Q: The target is a PASTA domain-containing protein from Micrococcales: MSLREKWADQERERQAANEERVRVREAERAKEAYKNSPVGLAETAYQNGDQFFQVEMEVSSLAGSHSSFGSSENRLVQAASTAVTLGQIEALGWHLEHAGYVFVETGSTSTNRVLATGQGVVTKGHVAGIYLFRRAGQKKI

The starting antibody Fv, numbered sequentially along each of its heavy (HC) and light (LC) chains, is: VH: EVQLQQSGPVLVKPGASVKISCKASGYNFTGNYMHWVRQSNGKSLEWIGRIHPDNGKPSYKHNFKDKASLTVDKSSSTAYMELHSLTSEDSAVYYCAREQSGYWGQGTTLTVSS VL: QAVVTQESALTTSPGETVTLTCRSSTGAVAAFYIVNWVQEKPDHLFTGLIAGTFHQAPGVPARFSGSLIGDKAALTITGAQTEDEAIYFCALLSNNTAVFGGGTKLTVL

A: All structures and binding effects here come from computation rather than measurement.

Q: Would LC Ala31Glu hurt the binder's grip on the target?

A: No, predicted binding holds steady. Both residues only graze target Val84 and Gln88, so the added charge seems to find no partner. HC His52 gains a hydrogen bond to the target's Gly137 backbone, but alanine stays.

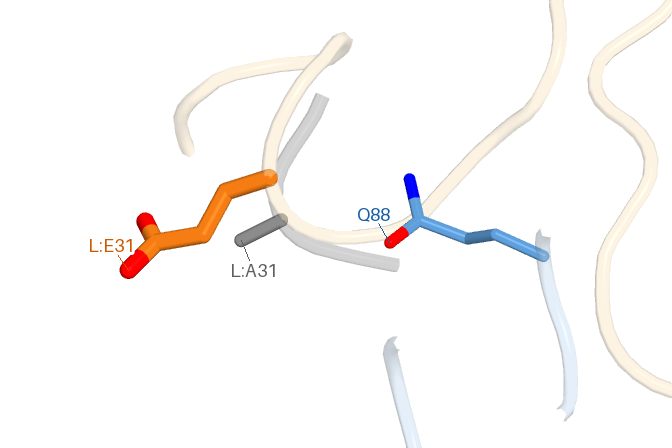
LC Ala31Glu beside target Gln88, with the old side chain gray, the new one orange and the target blue. These views use one predicted model apiece and draw its polar contacts as dashes; the text goes by what most predictions agree on, which may be fewer bonds.

Q: What does LC Gly52Asp do to the interaction?

A: It is predicted to loosen it greatly. This CDR-L2 glycine lies just within reach of target Glu43, and with aspartate the binder cannot be placed reliably. Crowding or charge repulsion may be responsible. Glycine stays.

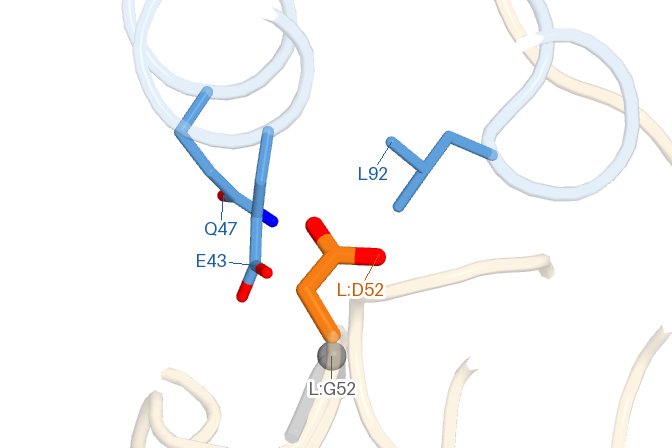
LC Gly52Asp overlaid on the earlier pose, near target Glu43, Gln47 and Leu92.

Q: Is LC Tyr33Phe predicted to strengthen or weaken binding?

A: Neither; predicted binding stays about the same. This CDR-L1 residue hydrogen-bonds to target Gln88 through its backbone, which needs no hydroxyl. Tyrosine is kept.

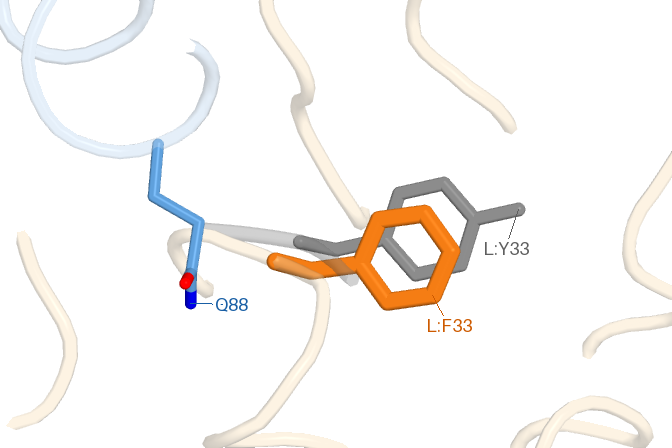
LC Tyr33Phe beside target Gln88.

Q: With LC Asn95Tyr, does the binder become less sticky?

A: No, it is predicted to become stickier, and this is now the working design. In CDR-L3, asparagine rests against target Gly87, while the larger tyrosine also reaches Glu90. Elsewhere, target Tyr34 gains contact with LC Ala30 and a hydrogen bond with LC Thr53, so the benefit may be partly indirect.

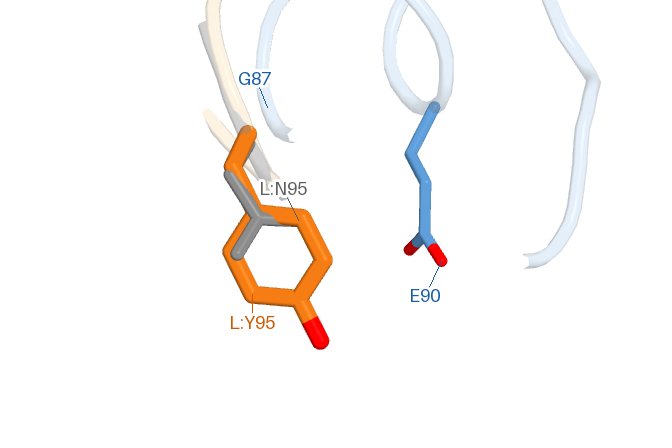
LC Asn95Tyr with target Gly87 and Glu90.

Q: Does LC Tyr33Gly leave the target bound more firmly than the working design does?

A: No, far less firmly in the prediction, so tyrosine stays. It makes a backbone bond to target Gln88, whereas the glycine design has no dependable bound structure. Since phenylalanine is tolerated, a substantial side chain may hold the loop in shape.

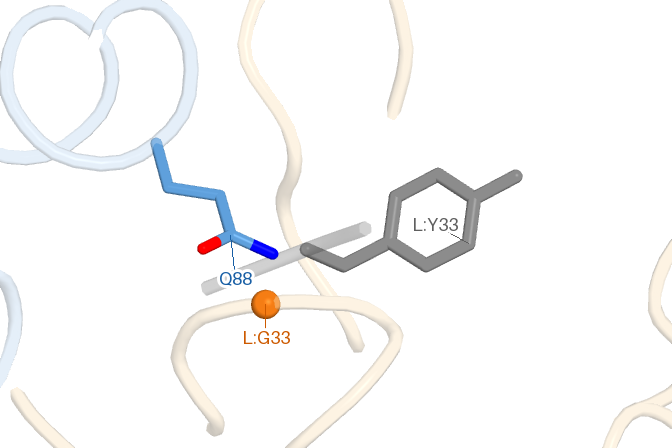
LC Tyr33Gly beside target Gln88.

Q: Would HC Gly31Trp hurt the binder's grip?

A: No, it should improve it, and the mutation is carried forward. Glycine in CDR-H1 only skims target Tyr46 and Arg135. Tryptophan lies against Gly49, Gln51, Arg135, Gly137, Gln138 and Lys139, suggesting that its broad ring covers unused surface. HC Asn28, Thr30 and Asn32 also gain hydrogen bonds to the target.

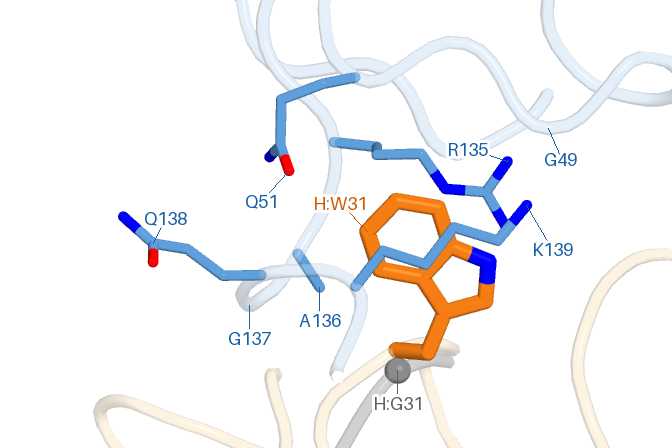
HC Gly31Trp among target Gly49, Gln51 and Arg135 through Lys139.

Q: What does LC Ile34Tyr do to the interaction?

A: It loosens the modelled interaction greatly. Isoleucine nestles against Gln88 and Leu92 on a target helix, while tyrosine yields no trustworthy placement. The ring is probably too bulky there, and isoleucine stays.

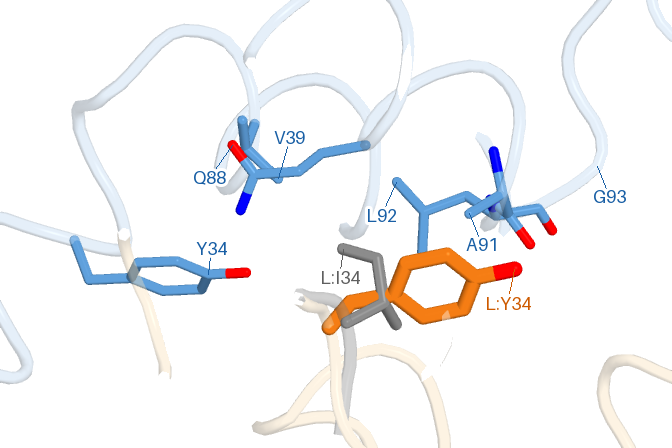
LC Ile34Tyr overlaid on the earlier pose, near target Tyr34, Val39, Gln88, Ala91 and Leu92.

Q: Is HC Asp54Leu predicted to strengthen or weaken binding?

A: It is predicted to weaken it, so aspartate stays. This CDR-H2 aspartate has no stable contact in the working design. Leucine meets target Gln138, but HC Asn28 and Thr30 lose their bonds to that loop's backbone, and HC Trp31 loses Gly137. The new contact appears to disturb its neighbours.

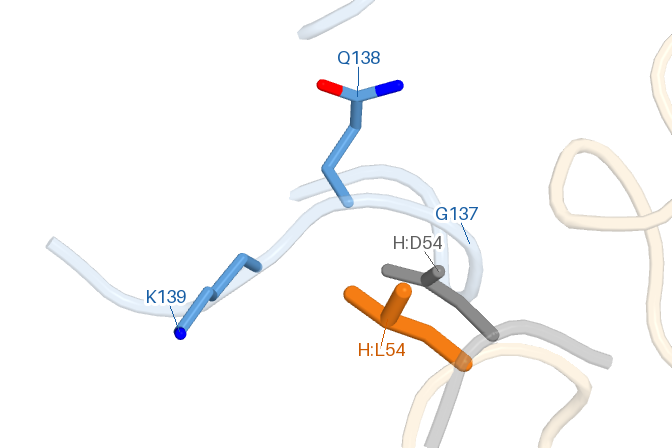
HC Asp54Leu with target Gly137, Gln138 and Lys139.

Q: With HC Asn32Asp + HC Glu99Asn + LC Thr53Val, does the binder become less sticky?

A: No, it is computed to be stickier, and this becomes the working design. HC Asp32 keeps the hydrogen bond to target Tyr46 and adds a salt bridge with Arg135. HC Asn99 trades a bond to the target's Gly93 backbone for bonds to Tyr46 and the Leu92 backbone. LC Val53 gives up threonine's hydrogen bond to target Tyr34 but still leans on it. The charge pairing plausibly helps, though no mutation can be credited alone.

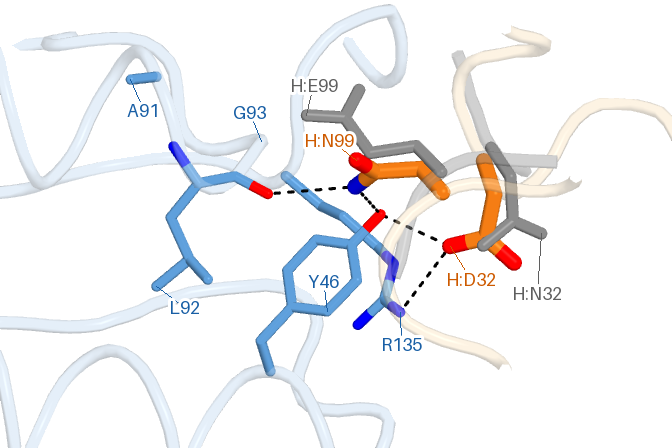
HC Asn32Asp + HC Glu99Asn with target Tyr46, Leu92, Gly93 and Arg135.

Q: Does LC Phe32Val leave the target bound more firmly?

A: No, about as firmly, by prediction. Either side chain merely brushes target Val84 and Gln88, so the ring seems to add little. The working design is unchanged.

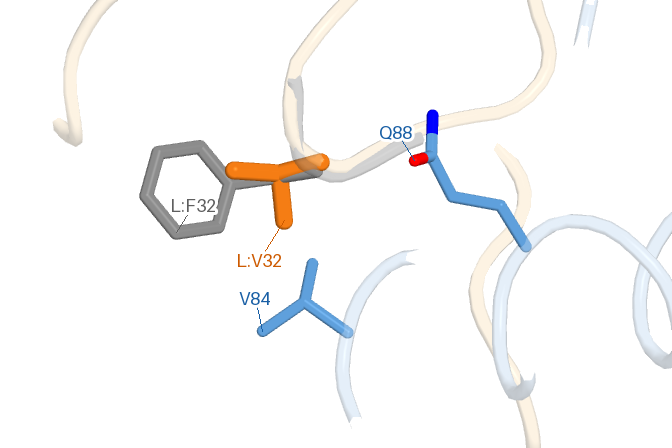
LC Phe32Val near target Val84 and Gln88.

Q: Would LC Tyr33His hurt the binder's grip?

A: No, binding should hold steady. The backbone bond to target Gln88 survives, consistent with different rings supporting the loop where glycine cannot. Tyrosine remains.

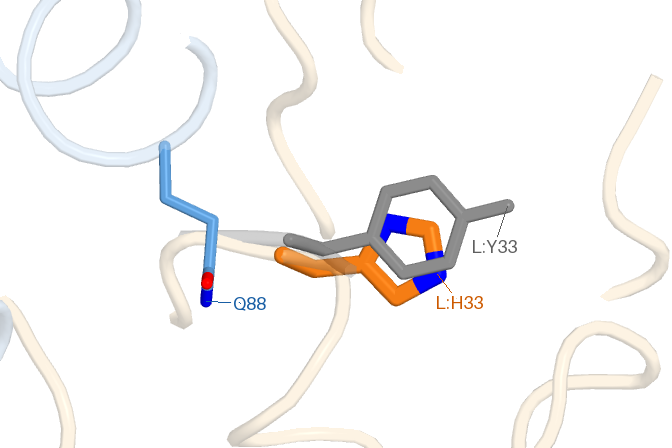
LC Tyr33His beside target Gln88.

Q: What does HC Arg50Asn do to the interaction?

A: Nothing notable; the predicted interaction holds. Arginine hydrogen-bonds to the target's Ala91 backbone and the shorter asparagine makes no lasting contact, so that bond looks dispensable. Arginine is retained.

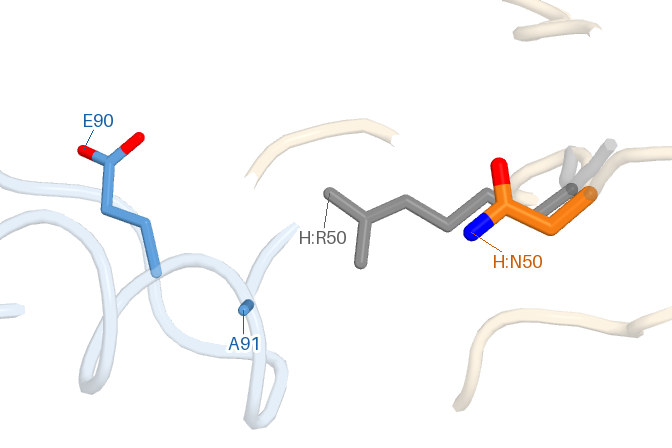
HC Arg50Asn near target Glu90 and Ala91.

Q: Is LC Ile34Leu + LC Phe54Asn + LC Tyr95Trp predicted to strengthen or weaken binding?

A: It is predicted to weaken it sharply, and the design is dropped. LC Leu34 loses target Gln88, LC Asn54 keeps target Tyr34 but loses Lys31 and Lys35, and LC Trp95 touches target Gly87 instead of Glu90. Reduced packing against the helices may outweigh new backbone bonds to target Glu43, but the individual effects cannot be separated.

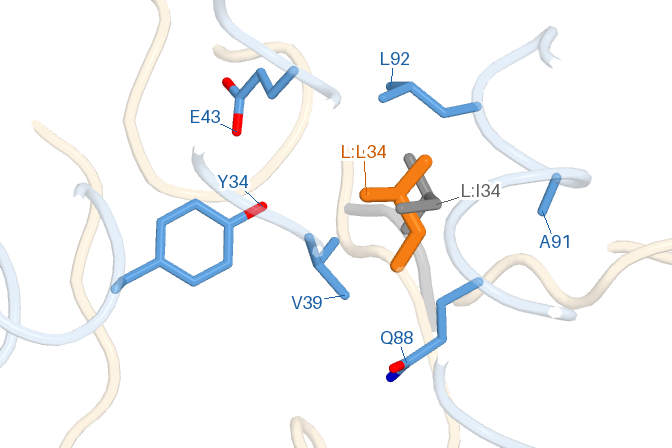
LC Ile34Leu among target Tyr34, Val39, Gln88, Ala91 and Leu92.

Q: With LC His55Ser, does the binder become less sticky?

A: No, it should be about equally sticky. Histidine contacts target Glu43 and Gln47 and hydrogen-bonds to Thr44. Serine loses Thr44 but bonds to Glu43, apparently an even exchange. Histidine stays.

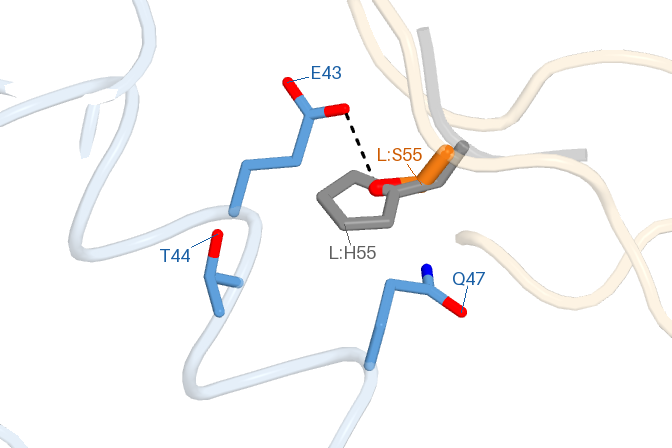
LC His55Ser with target Glu43, Thr44 and Gln47.

Q: Does HC Arg50Asn + HC Asp54Ser + LC Phe32Met leave the target bound more firmly?

A: No, predicted binding is much the same, and none is kept. HC Asn50 loses the bond to target Ala91, HC Ser54 adds one to the target's Gly137 backbone, and LC Met32 remains as peripheral as phenylalanine. The effects may be small or may cancel.

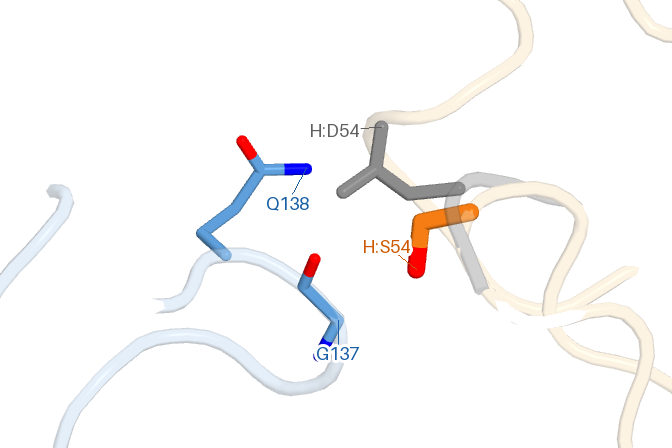
HC Asp54Ser beside target Gly137 and Gln138.

Q: Would LC Tyr95Pro hurt the binder's grip?

A: No, it is expected to hold steady. Proline sits against target Gly87 in place of tyrosine's contact with Glu90, so reaching Glu90 seems unnecessary. The contacts do not explain why proline matches tyrosine when asparagine does not. Tyrosine stays.

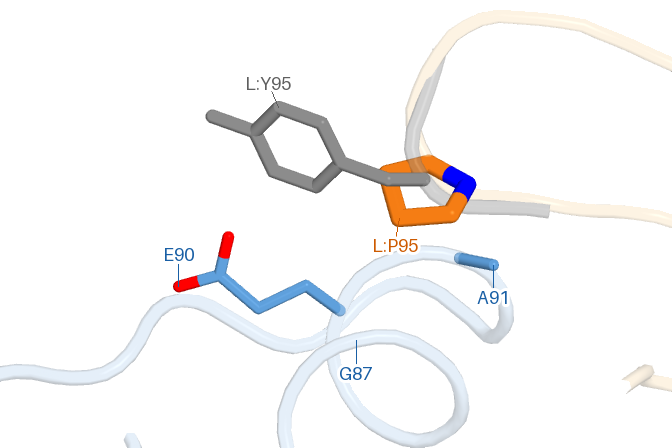
LC Tyr95Pro with target Gly87, Glu90 and Ala91.

Q: What does HC Tyr33Leu do to the interaction?

A: Little; the computed interaction holds. Leucine keeps tyrosine's contact with target Ala136 and loses Gly93, suggesting a smaller hydrophobic side chain suffices. The mutation is not adopted.

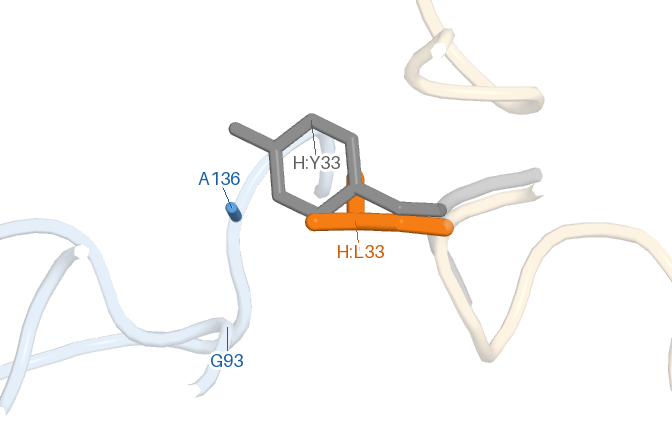
HC Tyr33Leu with target Gly93 and Ala136.

Q: Which design is best overall?

A: The one carrying HC Gly31Trp + HC Asn32Asp + HC Glu99Asn + LC Thr53Val + LC Asn95Tyr, which is predicted to bind far better than the start: VH: EVQLQQSGPVLVKPGASVKISCKASGYNFTWDYMHWVRQSNGKSLEWIGRIHPDNGKPSYKHNFKDKASLTVDKSSSTAYMELHSLTSEDSAVYYCARNQSGYWGQGTTLTVSS VL: QAVVTQESALTTSPGETVTLTCRSSTGAVAAFYIVNWVQEKPDHLFTGLIAGVFHQAPGVPARFSGSLIGDKAALTITGAQTEDEAIYFCALLSYNTAVFGGGTKLTVL

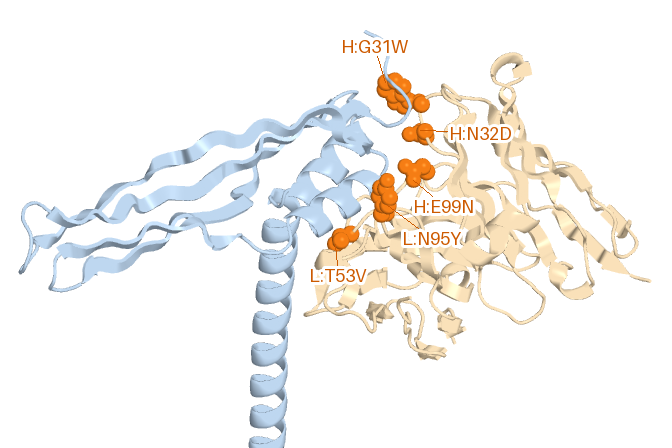
The final complex, with the target pale blue, the binder pale orange and the mutated side chains as orange spheres.

Q: What does this target want from a binder?

A: On the heavy chain, the predictions favor a broad aromatic at HC 31 against target Arg135 and Gln138. They also favor, as a set, aspartate at HC 32 pairing with target Arg135, asparagine at HC 99 bonding to target Tyr46, and valine at LC 53 against target Tyr34.

Along the target's helices, they favor glycine at LC 52, a ring at LC 33, isoleucine at LC 34 and tyrosine or proline at LC 95. Phenylalanine at LC 54 is probably worth keeping. LC 31, 32 and 55 and HC 33 and 50 tolerate the replacements tried.

They argue against aspartate at LC 52, glycine at LC 33, tyrosine at LC 34 and leucine at HC 54, where a small polar side chain appears to suit the target's loop better.